Mutating a helical minibinder against a sugar-phosphate isomerase

The starting design is an 82-residue minibinder that lays two helices against a sugar-phosphate isomerase of the RpiB/LacA/LacB family. All structures and binding effects described here are predicted by computation, not measured.

Target: MKIAVGSDHAGFTFKKTVTDWLERHDYEFDDMGPYNEESVDYPDYARKVAEAVAAQQCDSGILLCGTGIGVSISANKIKGIRAALACNPEFATLARQHNNANIICFSARFTDKATIEQSLHNWFTTDFEGGRHQRRVNKIEPCC

Starting binder: GELDGLSGEERARELRKQELYRQYALIEQELNALRRQRAEFRRQRPAGAPPTPEQVAFEAASAELKAFQDAVFEAYMAVKQQ

Predicted complex (target, then binder):
Amino acid sequence: MKIAVGSDHAGFTFKKTVTDWLERHDYEFDDMGPYNEESVDYPDYARKVAEAVAAQQCDSGILLCGTGIGVSISANKIKGIRAALACNPEFATLARQHNNANIICFSARFTDKATIEQSLHNWFTTDFEGGRHQRRVNKIEPCC
Amino acid sequence: GELDGLSGEERARELRKQELYRQYALIEQELNALRRQRAEFRRQRPAGAPPTPEQVAFEAASAELKAFQDAVFEAYMAVKQQ
């Protein structure tokens, strides 16, 4: 399993919490940046992560910005992406279990270290249930 | 861009933050490369085998680079809170 990770400047501090957790738990991941000195806009990094997941170059994605809302909105514009803003660990569980979410988003301003770490644990240890949930997920992106 | 309209002290602080951020990002690119190399070492090593001297040296160098990144991060946080 390979994880794509990204943020804007507001998420930079808490992105380190995420990547340290992933390293400690032996997850393979790429930190998608930013990688230049230019001022960065959250849609650019949300798109980098979302495109890597949509192209199946990464199996899952993690995004952070100030509220998490902007990166969630931006990521969800990419075909095949189901980004979920997780305000608590139960959201991480249910996003996987019921929604087959493939990107989790966090608020850097409103989510503490313990909540991020528990949410990551729940995210990576919860399987999608399938069944009726698959039918509903299929309606998110109608064919053609 | 971000420096426009800043006082001399605010400009200097912003320049320091931008440089520390750049250093952090460059180190992260190197750490990404090392993470890929670690995965390659895992694929090559038989299950249960002890690490080779090359693998030991690799992990030591990786830990030093990570410690340097942590120090850059701490410096960034200190400037941010001025």

On binder helix 1, Y24 and A25 rest against target F12 and Y35, respectively. Binder E28 lies beside the similarly charged target D31, whose backbone forms a hydrogen bond with binder N32. Further along, binder R35 and R38 pair with target E23, and binder R42 with target D26. On helix 2, K66 and D70 form salt bridges with target D20 and K16, while F73 and M77 cover target T13. Each step mutates the incumbent, meaning the best design so far, and is compared with it.

Step 1. When you put Y21→N into the binder, predicted affinity for the target rises. The tyrosine, on helix 1, only grazes target F12 and N36, whereas the asparagine settles against N36. A compact amide may suit this polar loop residue better than a bulky ring does. The variant becomes the incumbent.

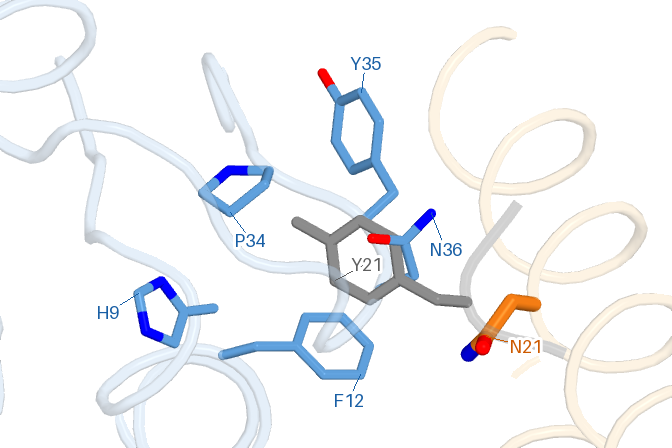
Y21→N, with the old side chain in gray, the new one in orange, and target H9, F12, P34, Y35 and N36 in blue. Only one of the repeated predictions is pictured each time, with dashes for its possible hydrogen bonds; the description keeps to bonds found in a majority of the models.

Step 2. Swapping in F73→V is predicted to leave a much weaker binder. The phenylalanine on helix 2 lies across target F12, T13 and K16, but with valine the complex has no reliable modelled arrangement. Valine is also hydrophobic, so the size and shape of the ring probably matter. F73 stays.

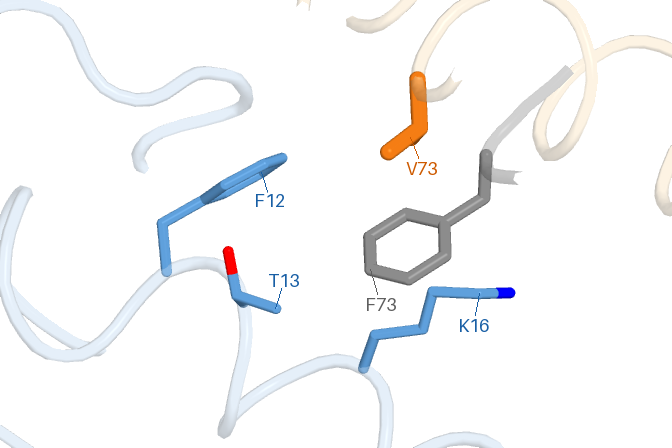
F73→V beside target F12, T13 and K16.

Step 3. Introducing R35→K sharply decreases computed affinity. The arginine on helix 1 forms a salt bridge with target E23 and leans on target F29, while the lysine variant cannot be placed with confidence. Since lysine keeps the positive charge, the likely difference is arginine's longer reach and flat guanidinium group. The mutation is dropped.

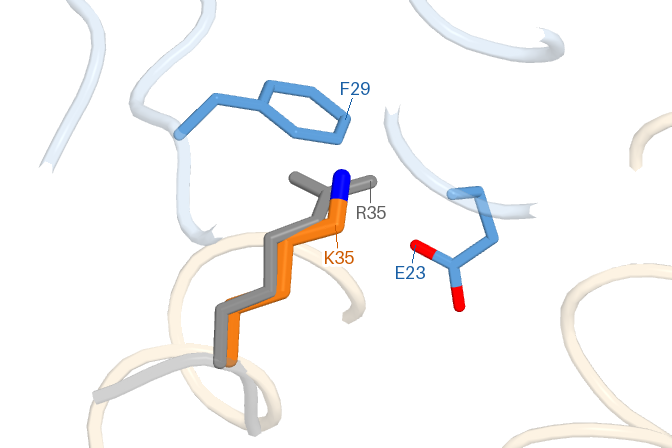
R35→K beside target E23 and F29.

Step 4. With M77→Q in the binder, predicted affinity falls. The methionine on helix 2 sits against target T13, which the glutamine hardly brushes, and binder Y24 also loses its contact with target K16. A polar amide is plausibly a poorer cover for the threonine's methyl group. M77 is retained.

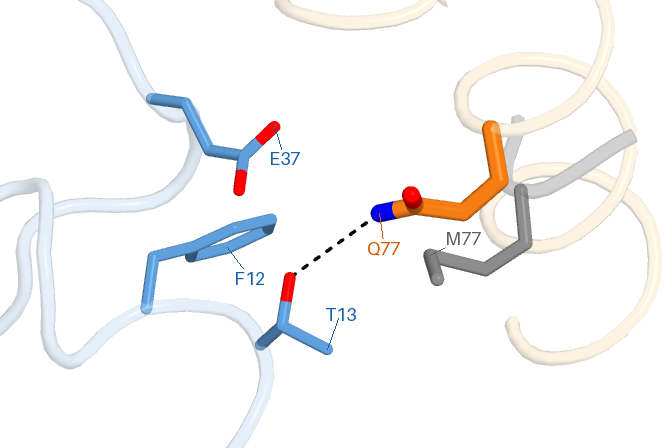
M77→Q with target F12, T13 and E37.

Step 5. Swapping in R35→T is expected to weaken binding greatly. No dependable placement emerges for the variant, so its contacts cannot be read. A short, neutral threonine presumably cannot span target E23 and F29 as arginine does, and the lysine result suggests that charge is only part of the requirement. The incumbent stands.

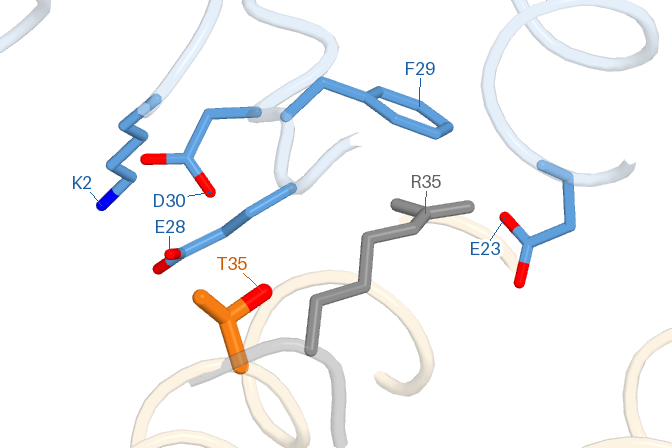
R35→T laid onto the earlier design's pose, with target K2, E23, E28, F29 and D30.

Step 6. Introducing A39→E lowers modelled affinity. The alanine on helix 1 scarcely reaches target E28. The glutamate gains a salt bridge with target K2 but presses its negative charge against that same E28. Elsewhere, binder R42 gains a bridge to target E28, and binder F73 loses contact with target F12. Repulsion and lost packing may outweigh the new ion pairs, and A39 stays.

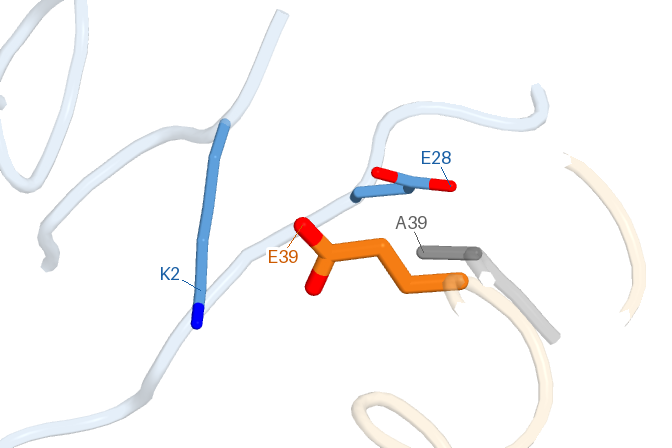
A39→E beside target K2 and E28.

Step 7. When you put A25→S into helix 1, predicted affinity drops. Both side chains rest against target Y35, so the contacts do not explain the loss. One possibility is the cost of partly burying a hydroxyl without a hydrogen-bond partner. The incumbent keeps alanine.

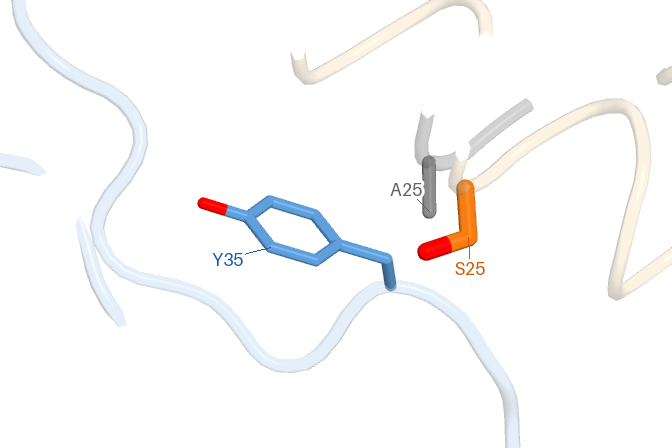
A25→S beside target Y35.

Step 8. Swapping in F73→Y gives a weaker predicted binder. The tyrosine still meets target F12 and K16 but gives up T13, while binder R42 gains packing against target D26. Together with the larger loss for valine, this suggests a site that favors an aromatic ring but accommodates an added hydroxyl poorly. F73 is again retained.

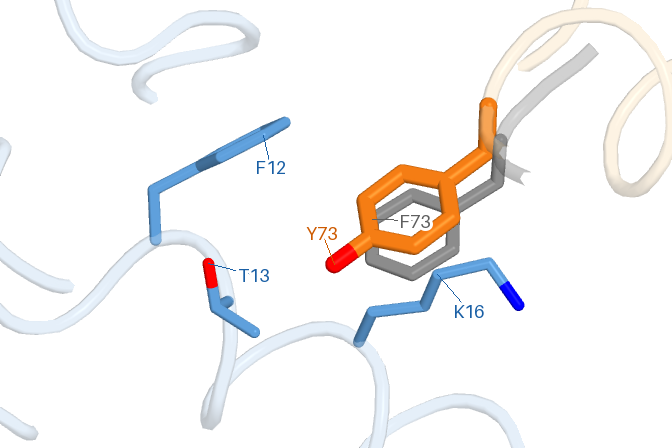
F73→Y with target F12, T13 and K16.

Step 9. Introducing Y76→H greatly decreases predicted affinity. In the incumbent, this helix 2 tyrosine lies against target E37 and hydrogen-bonds to it. The histidine variant has no trustworthy position on the target, perhaps because the smaller ring cannot supply both interactions. The mutation is set aside.

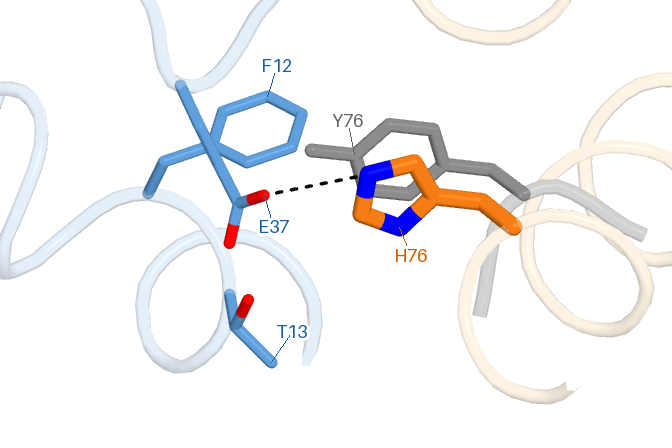
Y76→H with target F12, T13 and E37.

Step 10. When N32→Q goes into helix 1, computed affinity rises. Both amides hydrogen-bond to the backbone of target D31, so the contacts show no clear cause. Glutamine's extra methylene may let it reach the target strand with better geometry. The incumbent now carries Y21→N/N32→Q.

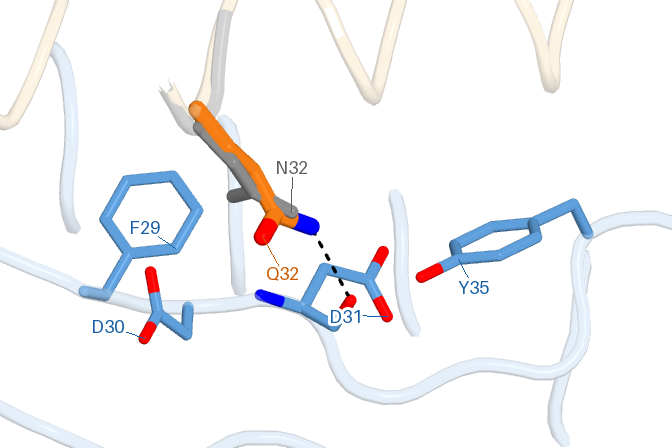
N32→Q with target F29, D30, D31 and Y35.

Step 11. Swapping in E28→A is predicted to leave an about equally good binder. Alanine at this helix 1 position keeps the contact with target Y35 and removes a negative charge next to target D31. However, packing against D31 disappears, as does the salt bridge from binder R35 to target E23. The relief and the losses may cancel, and the incumbent is unchanged.

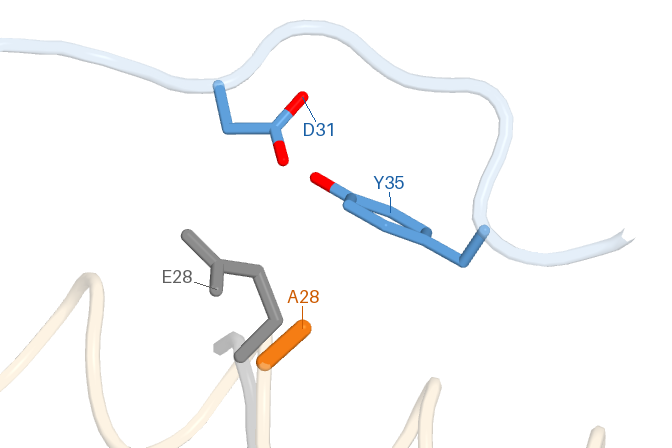
Binder E28→A beside target D31 and Y35.

Step 12. Introducing A33→V leaves modelled affinity essentially unchanged. Neither residue at this helix 1 position makes a lasting contact with the target, so the added hydrophobic bulk apparently has nothing to engage. The mutation is not carried forward.

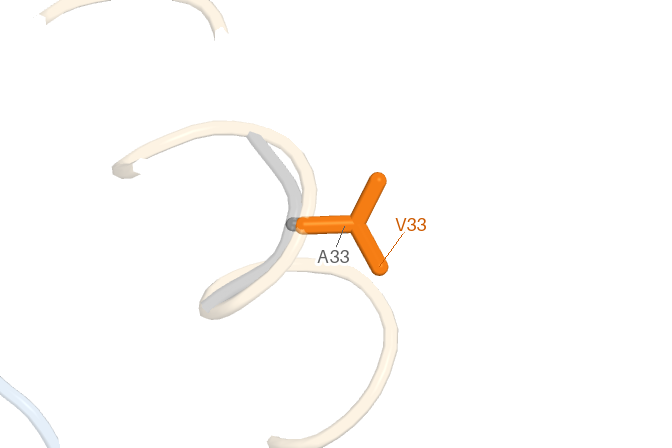
A33→V, with no target residue near enough to draw.

Step 13. When you put F68→R into helix 2, predicted affinity increases. Neither side chain touches the target consistently, so the contacts leave the gain unexplained. An added positive charge might complement this acidic target surface from a distance, or affect the binder's own fold, but both ideas are conjecture. The incumbent becomes Y21→N/N32→Q/F68→R.

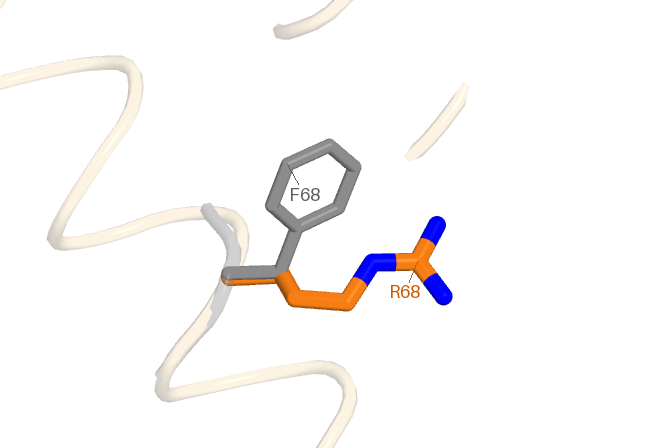
F68→R, with no target residue near enough to draw.

Step 14. Swapping in E2→N leaves expected binding about as strong as before. The glutamate, in a binder loop, lies near the negative charge of target E38, while the asparagine has no persistent partner. Repulsion at this probably mobile, water-exposed chain end seems to cost little. E2 remains.

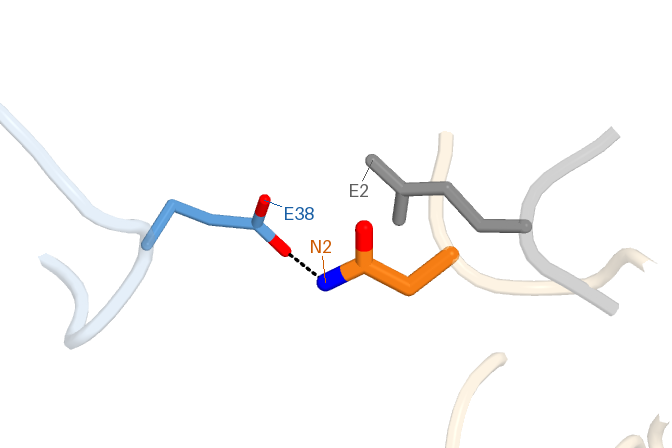
E2→N with target E38.

Step 15. Introducing N21→H decreases predicted affinity. Histidine meets target N36 just as asparagine does, but binder F73 loses its contact with target F12. Both rings examined at position 21 fare worse than asparagine, which suggests a preference for the smaller amide, although the local contacts do not show why histidine falls short. N21 stays.

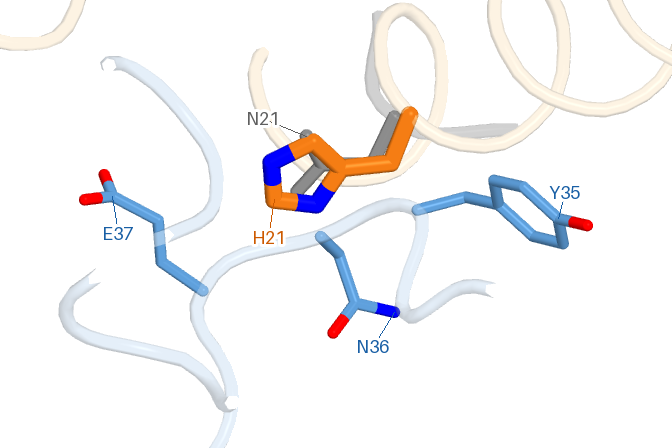
N21→H with target Y35, N36 and E37.

Step 16. When Y76→H is made again, now in an incumbent that has acquired Q32 and R68, computed affinity falls steeply. The histidine keeps a hydrogen bond to target E37 but lacks the tyrosine's packing against it, and binder K66 loses contact with target E23. The hydrogen bond alone therefore appears insufficient, and Y76 is kept.

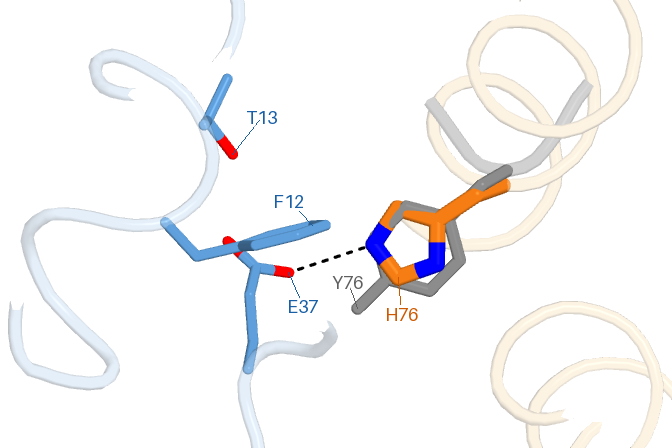
Y76→H in the later incumbent, with target F12, T13 and E37.

Step 17. Swapping in Y24→R yields a far weaker predicted binder. The tyrosine on helix 1 nestles among target F12, K16 and Y35. Of these the arginine keeps only F12, adding a hydrogen bond to target T13 and a salt bridge with target E37. The surrounding interface shifts too: binder E28, Q32 and Q69 gain contacts with target F12, Y35 and K16, respectively, while binder N21, A25 and E28 lose theirs with target N36, Y35 and D31. The new polar bonds seem unable to repay the disrupted packing, and the incumbent stands.

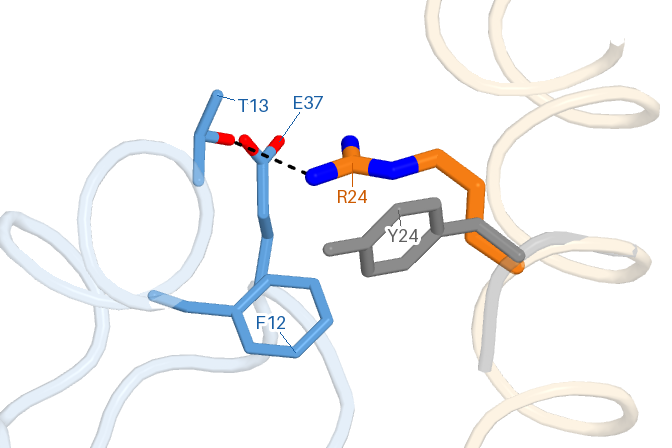
Y24→R, with the old binder laid onto the new pose, beside target F12, T13 and E37.

The best design overall carries Y21→N/N32→Q/F68→R. It is predicted to bind far better than the starting design, and its interface is modelled with confidence.

Final binder: GELDGLSGEERARELRKQELNRQYALIEQELQALRRQRAEFRRQRPAGAPPTPEQVAFEAASAELKARQDAVFEAYMAVKQQ

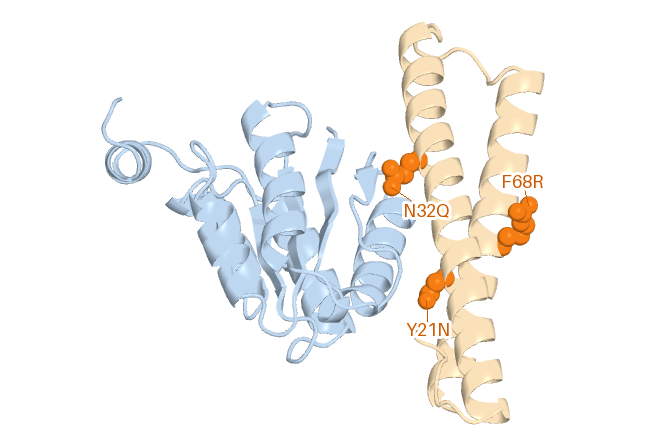
The final complex, with the target in pale blue, the binder in pale orange and the side chains of Y21→N/N32→Q/F68→R as orange spheres.

The predictions favor a binder that covers target F12, T13, K16 and Y35 with closely fitted aromatic and nonpolar side chains: tyrosine at binder position 24, alanine at 25, phenylalanine at 73 and methionine at 77. They also strongly favor tyrosine at 76, which both packs against and hydrogen-bonds to target E37, and arginine at 35, which spans target E23 and F29. Amides suit the neighboring polar sites, with asparagine at 21 against target N36 and glutamine at 32 reaching the backbone of target D31. Arginine is preferred to phenylalanine at 68, for no evident contact reason. Binder R42, K66, D70 and K80 add salt bridges to target D26, D20, K16 and E37, respectively, though their individual worth is untested.

The predictions argue against shrinking the rings at binder positions 73 and 76, adding polarity at 25, 73 or 77, placing a ring at 21, or treating lysine as a substitute for R35. They also disfavor new salt bridges that come at the price of established packing, as with arginine at 24 or glutamate at 39.